Binding a muconolactone isomerase domain-containing protein with a nanobody

A surface that mixes prolines, hydrophobic side chains and charges poses a chemical dilemma. Covering its nonpolar groups releases ordered water, which is favorable, but stripping water from the charges beside them is costly unless they find new partners. Our target, a muconolactone isomerase domain-containing protein from Bacteroidota, presents such a site, mostly helical with contributions from nearby loops.

Target sequence: MMKDIYLVHITLPDVFTPKFYALIPPHRNKINELLEQGVIRSYSLDMERKNIWVFIEGISEQEVMDILSTFPIIKEVKVNITELAYFDSAPINFPDLIMN

The binder is a nanobody, a single antibody domain whose framework supports three recognition loops, CDR1, CDR2 and CDR3.

Starting binder sequence: QVQLQESGGGLVQPGGSLRLSCAASGFTFSEYGMYWVRQAPEKGLEWVSTIAPDGGETYYKESVKGRFTVSRDNAKNTLYLQMNSLKPEDAAQYYCATRMQSGGDTWTDYRGQGTQVTVSS

This is the structural model for those sequences.
Amino acid sequence: MMKDIYLVHITLPDVFTPKFYALIPPHRNKINELLEQGVIRSYSLDMERKNIWVFIEGISEQEVMDILSTFPIIKEVKVNITELAYFDSAPINFPDLIMN
Amino acid sequence: QVQLQESGGGLVQPGGSLRLSCAASGFTFSEYGMYWVRQAPEKGLEWVSTIAPDGGETYYKESVKGRFTVSRDNAKNTLYLQMNSLKPEDAAQYYCATRMQSGGDTWTDYRGQGTQVTVSS
Repeated sequence: MMKDIYLVHITLPDVFTPKFYALIPPHRNKINELLEQGVIRSYSLDMERKNIWVFIEGISEQEVMDILSTFPIIKEVKVNITELAYFDSAPINFPDLIMN
Repeated sequence: QVQLQESGGGLVQPGGSLRLSCAASGFTFSEYGMYWVRQAPEKGLEWVSTIAPDGGETYYKESVKGRFTVSRDNAKNTLYLQMNSLKPEDAAQYYCATRMQSGGDTWTDYRGQGTQVTVSS
């Protein structure tokens, strides 16, 4: 079954409460597991710590929502899901082996 | 002057149990989430478990789910980690920790000196 790629924009709270700070370690652990499994393709956070952008593989928006429901921070954030028609990323760069 | 003091570590055989304690002072314990991290020799810090300020939500690293139980007693300012079915891979220095905002957009992780858990056959 072919999987599609979804862009998920996560908006973090304006103010981090003590409860929210406590969620960060388990959240990072969940993200690391999903990256290792290839379920998420990339995970980025802006410098102001307001926005996260995640590329997630799924066969449907419902599967993507199910994955997001496992994020420890999910109840504290807002999410917007966009199905992508196209996704491409740079390969691993080997400058001394790839001259052309 | 946040202070965290872990205790309860020791030597145990595989399959054994230990209960770690963390005594907290210098802050309003019931207002903060708490977590356990561990560090094995020549490894980085690894998150183990988290508990919400009121104790109503708990989170576990997948490899310890079903074996470890985090709890807290807010009246005693104490965090606990019950560790059952211990494996050699659980051997580490265990730290209790909390994270607080220390200024504008900065925050500080506080942790104690740790308690050693050794698992050997």

Numbering runs sequentially along each chain and follows no antibody convention. All structures here are computer models, and the binding effects are predicted from them, not measured. Each round edits the running best, initially the starting binder, which has no reliably modelled position on the target.

1. Gly33Leu, in CDR1, seems to hurt predicted binding. Neither version docks reliably, so there are no contacts to compare. Glycine takes almost no space and permits unusual backbone angles, and a branched leucine may cost the loop either room or flexibility.

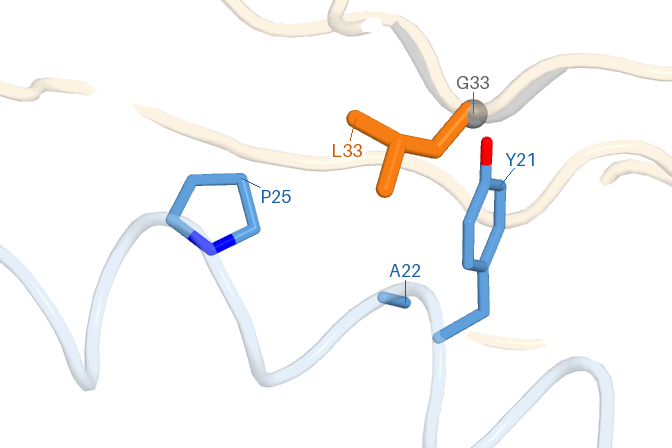
Gly33Leu is shown with target Tyr21, Ala22 and Pro25, the old binder overlaid on the new pose, with the old side chain gray, the new one orange and target residues blue. Throughout, dashed lines are the polar contacts of just the one model drawn; the text follows the consensus of the predictions, so the two can differ.

2. The combination of Tyr32Asp, Tyr59Lys and Arg99Lys is worth a look, because it is predicted to impair binding. Aromatic rings in CDR1 and CDR2 give way to charges, while CDR3 keeps a positive charge but loses arginine's flat guanidinium group. With no dependable complex before or after, we cannot apportion the loss.

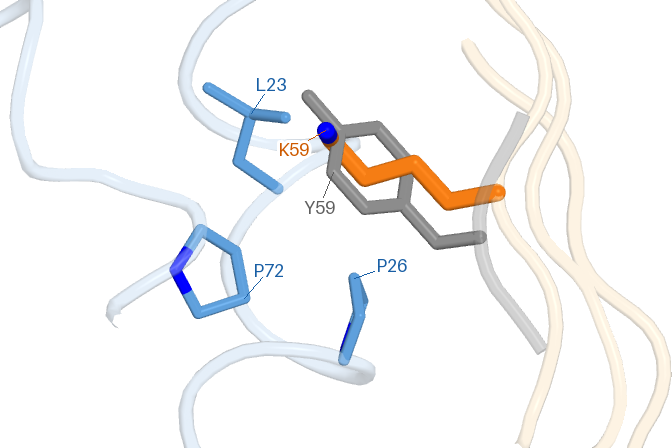
Tyr59Lys is shown with target Leu23, Pro26 and Pro72.

3. Gly33Lys in CDR1, with Thr50Glu and Tyr59Phe in CDR2, may render the binder less potent than the running best, by prediction. Two small residues become long and charged, and a ring loses its hydroxyl. New charges are expensive to bury, but the docking is too uncertain to show whether that happens here.

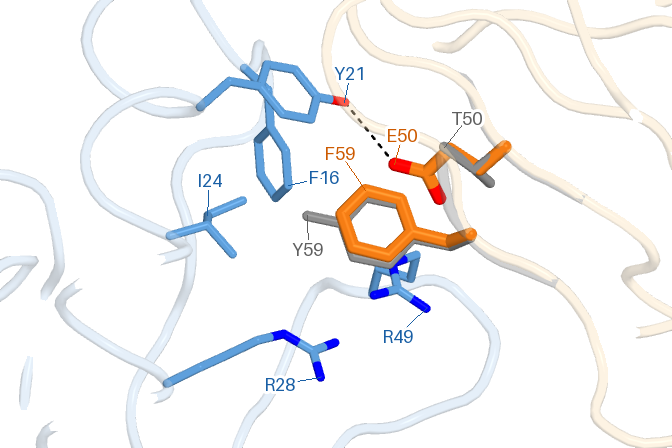
Tyr59Phe and Thr50Glu appear in an overlay with target Phe16, Tyr21, Ile24, Arg28 and Arg49.

4. Gly33Met seems to weaken computed binding, again without trustworthy contacts. Methionine is unbranched and more adaptable than leucine, yet it also loses at this CDR1 position. We can infer that leucine's particular shape is not the whole difficulty.

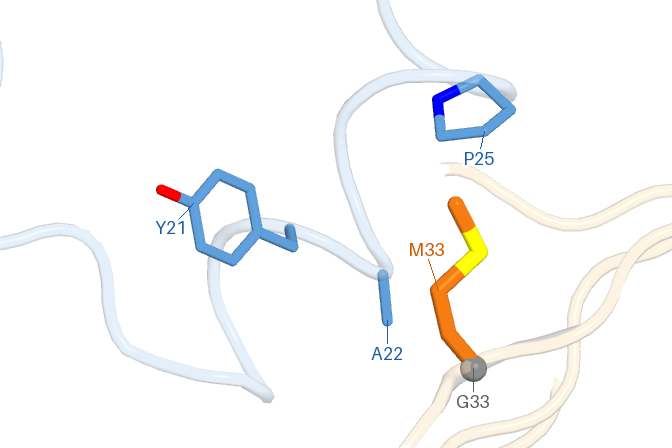
Gly33Met appears in an overlay with target Tyr21, Ala22 and Pro25.

5. Tyr59Lys deserves a look, because it impairs predicted binding on its own. This isolates the CDR2 edit from round 2, exchanging a broad ring for a flexible, positively charged chain. The ring may be useful or the charge unwelcome, and neither model settles well enough to distinguish the two.

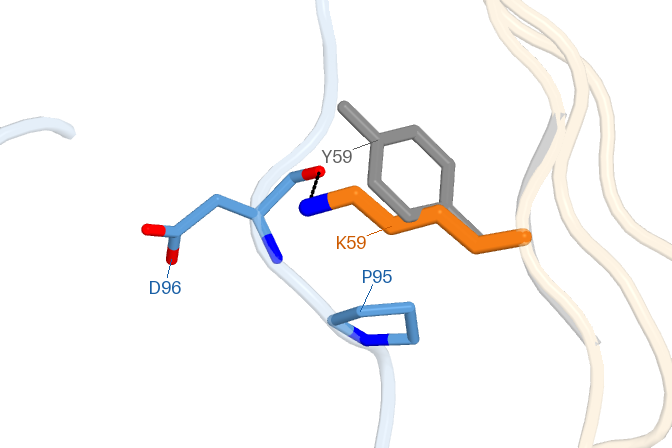
Tyr59Lys appears in an overlay with target Pro95 and Asp96.

6. Tyr35Ile, Thr50Gln and Tyr59Phe may together leave the binder less potent than the running best, according to the prediction. CDR1 trades a ring for a branched aliphatic group, while CDR2 gains a longer polar side chain and a less polar ring. Placement remains uncertain, and no single edit can be blamed.

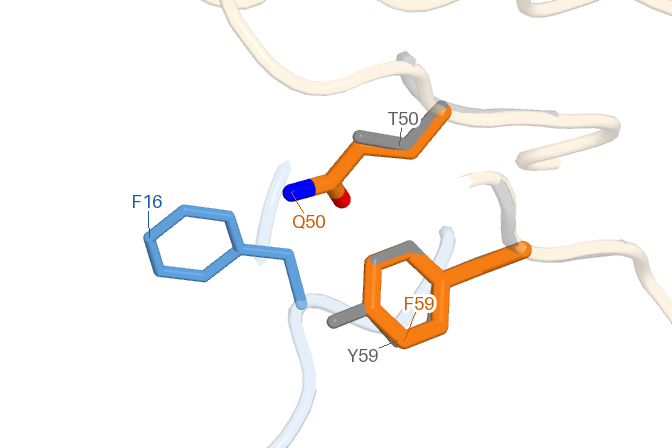
Thr50Gln and Tyr59Phe appear in an overlay with target Phe16.

7. Glu31Thr and Gly33Ser in CDR1, with Trp107Pro in CDR3, seem to hurt modelled binding. Chemically, the last is the most drastic, since it removes the largest aromatic side chain and constrains the backbone. No reliable contacts tell us whether it causes the loss.

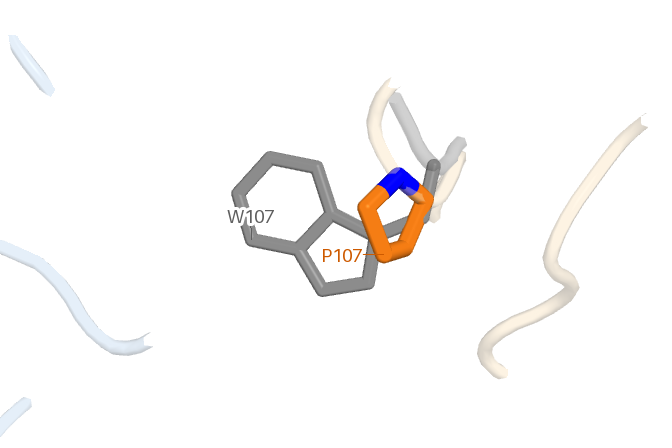
Trp107Pro appears in an overlay, with no target residue near enough to draw.

8. Thr50Val is worth examining, because it is predicted to impair binding. Valine has nearly threonine's shape, with a methyl in place of the hydroxyl, so this CDR2 edit mainly changes polarity. The hydroxyl may be useful, although the unsettled models identify no partner for it.

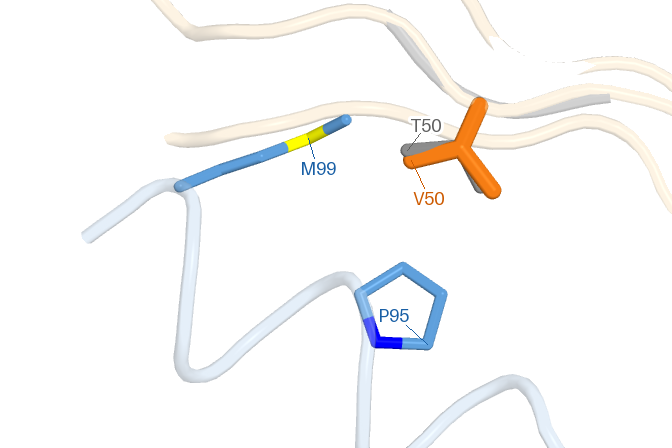
Thr50Val appears in an overlay with target Pro95 and Met99.

9. Gly33Leu, Pro53Leu and Thr108Leu may lower the binder's predicted potency relative to the running best. Each CDR gains a leucine, yet the added hydrophobic surface produces no well-defined complex. Gly33Leu already loses alone, and its companions fail to rescue it.

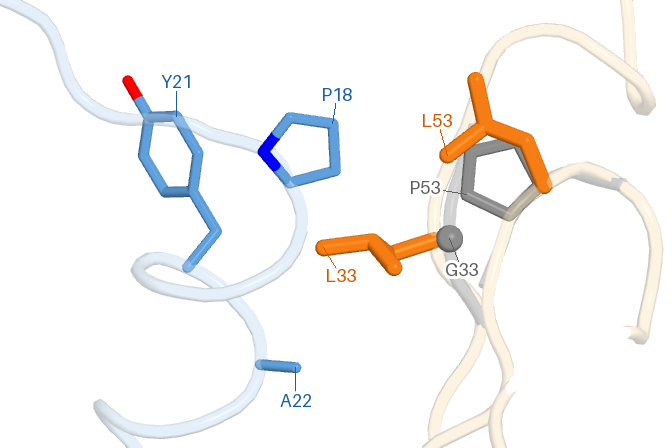
Gly33Leu and Pro53Leu appear in an overlay with target Pro18, Tyr21 and Ala22.

10. Glu57Tyr seems to hurt predicted binding. CDR2 gives up a negative charge for an aromatic ring. Tyrosine is common in antibody interfaces, but it needs a complementary surface to be useful. With both placements uncertain, contacts do not explain this result.

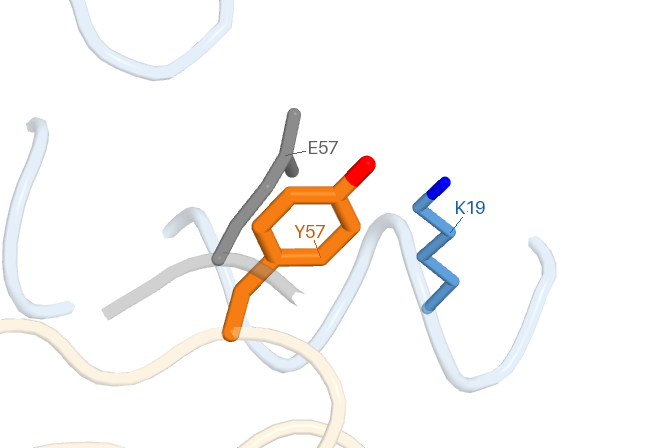
Glu57Tyr is shown with target Lys19.

11. Gly33Ala merits a look, because it impairs computed binding. There is still no dependable docking, but even one added methyl is unfavorable at this CDR1 position. Taken with leucine and methionine, this suggests either very little space or a backbone shape that prefers glycine.

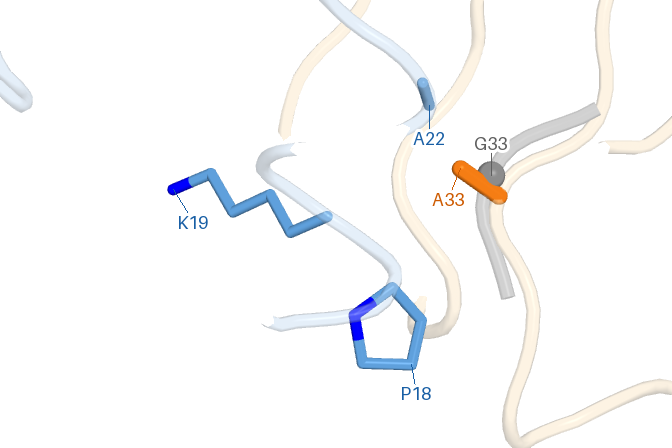
Gly33Ala is shown with target Pro18, Lys19 and Ala22.

12. Thr50Met may render the binder less potent than the running best, as modelled. A short polar CDR2 residue becomes long and nonpolar, with no reliable contacts in either case. Methionine and valine differ in shape but both lack the hydroxyl, which is one possible reason that both lose.

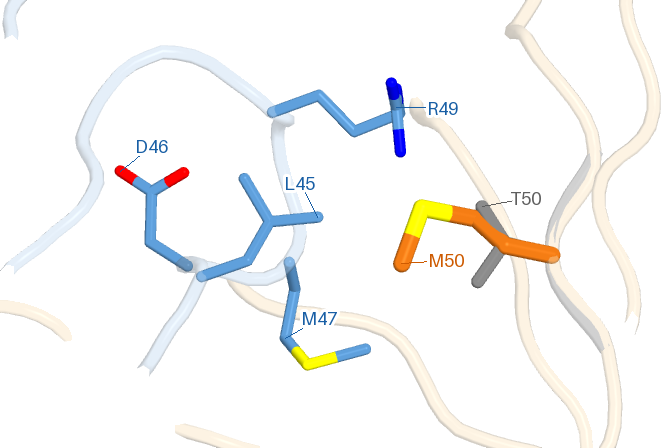
Thr50Met appears in an overlay with target Leu45, Asp46, Met47 and Arg49.

13. Gly55Asp seems to help predicted binding greatly, and this variant becomes the running best. Where the glycine version has no settled placement, the new CDR2 aspartate forms a salt bridge with target Lys19. Binder Ala52, Pro53 and Asp54 also rest against that lysine. Lysine offers both a hydrocarbon stem to pack against and a charged tip to pair with, so the added carboxylate plausibly helps anchor the loop.

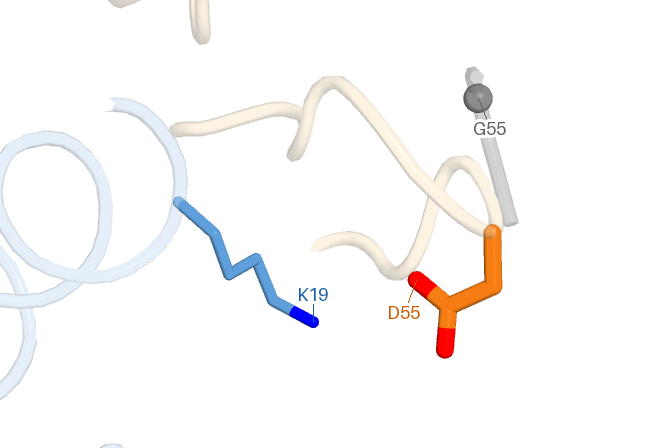
Gly55Asp appears in an overlay with target Lys19.

14. Asp54Gly is worth a look, because it is predicted to impair binding. The CDR2 aspartate lies against target Lys19, whereas glycine makes no lasting target contact. The loss spreads: binder Ala52 leaves Lys19, binder Asp55 loses its salt bridge, and binder Tyr59 parts from target Pro72. A more flexible loop may hold its neighbors less well in this setting. The running best keeps Gly55Asp alone.

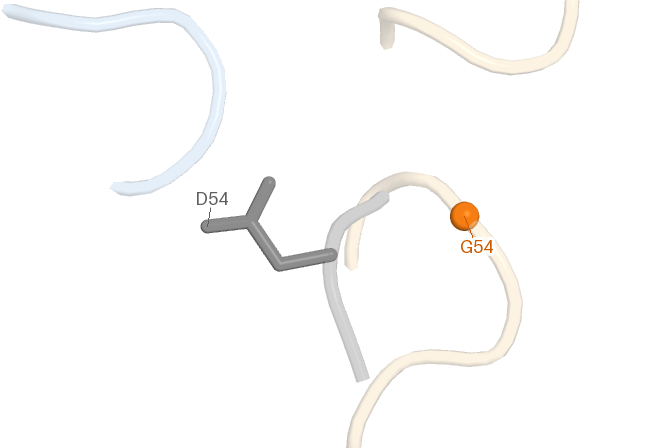
Asp54Gly appears in an overlay, with no target residue close enough to show.

15. Gly33Tyr, Ala52Asp and Trp107Asp may render the binder far less potent than the running best, by prediction. Beforehand, Gly33 in CDR1 grazes target Ala22, Ala52 in CDR2 meets target Lys19, and Trp107 in CDR3 lies against target Tyr21 and Arg49. Afterward, the complex is no longer well defined. Crowding at binder position 33, a poorly accommodated charge at 52 and loss of the broad indole ring are all plausible causes, and this round cannot separate them.

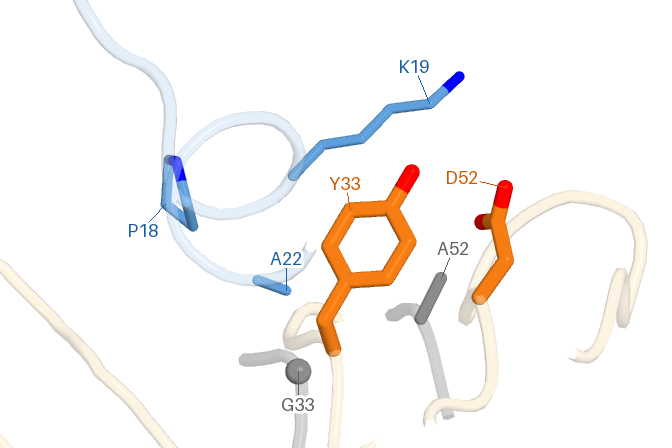
Gly33Tyr and Ala52Asp are shown with target Pro18, Lys19 and Ala22.

16. Pro53Met, Asp55Glu and Tyr59Val, all in CDR2, seem to hurt computed binding severely. In the running best, Pro53 and Asp55 engage target Lys19, while Tyr59 covers target Leu23, Pro26 and Pro72. The variant has no reliable placement. Methionine removes proline's rigidity, glutamate carries the same charge one carbon farther out, and valine has less reach than a ring. Any of these could disturb the fit.

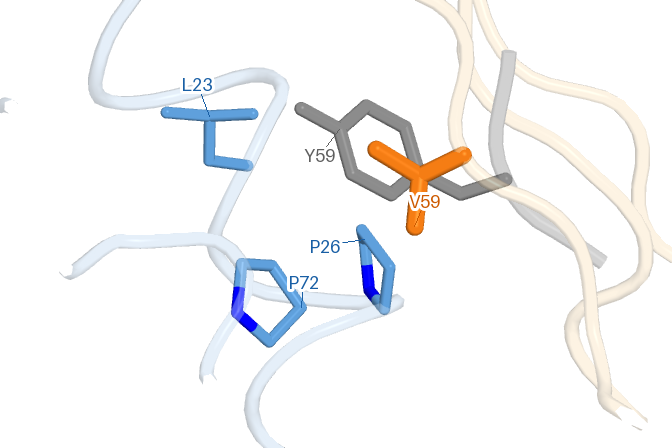
Tyr59Val is shown with target Leu23, Pro26 and Pro72.

17. The set Glu31Arg, Tyr32Ile and Arg99Glu deserves attention, because it sharply impairs predicted binding. In CDR1, position 31 only brushes target Pro18 with either side chain, but Ile32 loses the contact that Tyr32 makes with that proline. In CDR3, Arg99 rests against target Tyr21, which glutamate scarcely reaches. Elsewhere, binder Pro53 gains target Pro18 and binder Trp107 gains target Phe16, while the Asp55 salt bridge and the contact of binder Tyr59 with target Pro72 disappear. Losing two flat packing groups may shift the whole binder, and the new contacts do not appear to compensate.

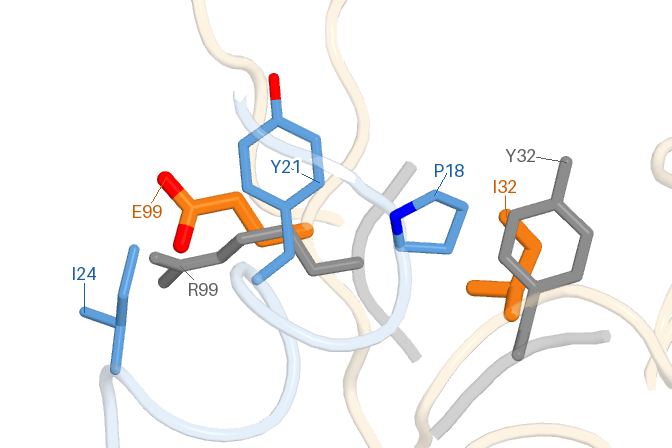
Arg99Glu and Tyr32Ile are shown with target Pro18, Tyr21 and Ile24.

18. Gln101Glu may leave the binder about as potent as the running best in the prediction, and it is not carried forward. Both versions of this CDR3 residue sit against target Tyr21. Glutamine and glutamate are almost the same size, so this contact seems to depend more on shape than on charge.

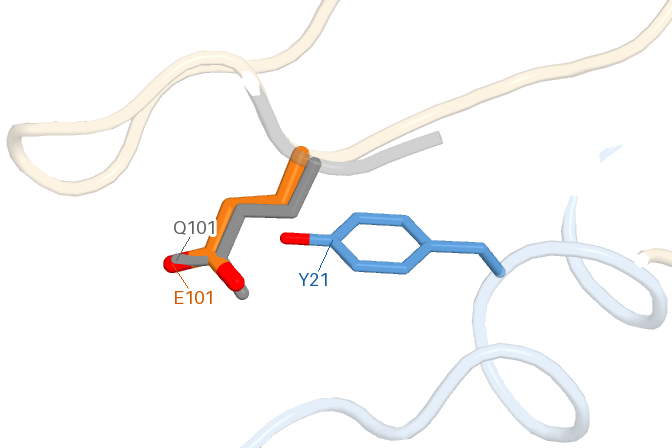
Gln101Glu is shown with target Tyr21.

19. Tyr35Phe, Asp54Gly and Tyr59Phe together seem to help predicted binding, and all three enter the running best. Phe35 in CDR1 keeps the tyrosine's contact with target Pro25, and Phe59 in CDR2 still covers target Leu23, Pro26 and Pro72. Binder Gly54 gives up the aspartate's contact with target Lys19. Since Asp54Gly alone loses in round 14, one or both phenylalanines presumably offset or alter its effect. The contacts themselves do not explain the gain, but rings without hydroxyls may be cheaper to bury against these nonpolar residues.

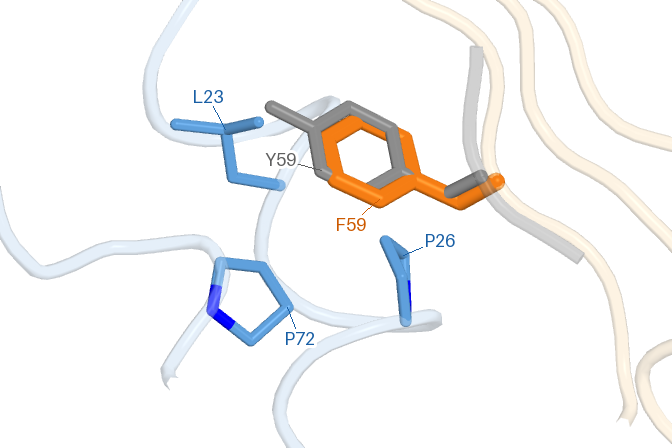
Tyr59Phe is shown with target Leu23, Pro26 and Pro72.

The best design overall is the round 19 variant, carrying Tyr35Phe, Asp54Gly, Gly55Asp and Tyr59Phe. It is predicted to bind far better than the start, although confidence in its modelled interface is only moderate.

Final binder sequence: QVQLQESGGGLVQPGGSLRLSCAASGFTFSEYGMFWVRQAPEKGLEWVSTIAPGDGETFYKESVKGRFTVSRDNAKNTLYLQMNSLKPEDAAQYYCATRMQSGGDTWTDYRGQGTQVTVSS

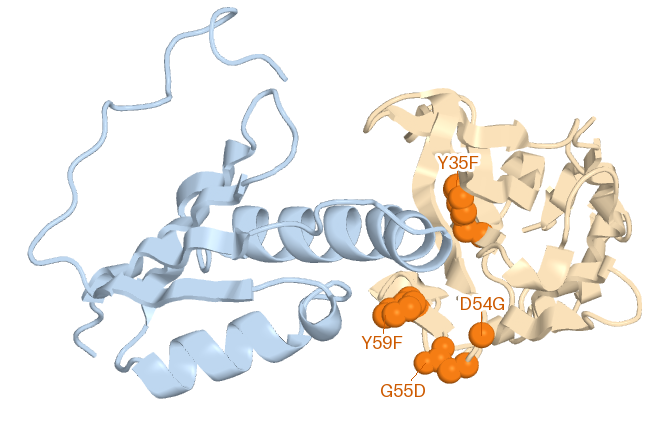
The whole final complex is shown with the target pale blue, the binder pale orange and the side chains that differ from the start as orange spheres.

What does this target want from a binder? The predictions favor aromatic rings laid over its prolines, whose rigid, nonpolar faces suit such packing. Binder Tyr32 meets target Pro18, binder Phe35 meets target Pro25, and binder Phe59 spans target Leu23, Pro26 and Pro72. The nanobody's framework Trp47 covers target Pro25, Pro26 and Asn29, and its small, polar Thr50 also touches Pro26. In CDR3, long or broad side chains, Arg99, Gln101 and Trp107, gather around target Tyr21, while binder Asp105 and Trp107 lie against target Arg49.

The predictions also favor aspartate at binder position 55, the only edit to give a large gain alone. Its salt bridge with target Lys19 appears in round 13 but is not among the final model's established contacts, where binder Pro53 packs against that lysine. The final model also leaves framework Glu62 near target Glu33, a possible repulsion that no round tests.

The predictions argue against adding a side chain at binder Gly33, making Thr50 nonpolar, replacing Glu57 with tyrosine or putting lysine at position 59. Every variant that removes the ring at binder position 32, 35 or 107 also loses, though always in company with other edits. The favored binder keeps its aromatic surface against the target's nonpolar patch and offers a negative charge from the loop beside the target's lysine.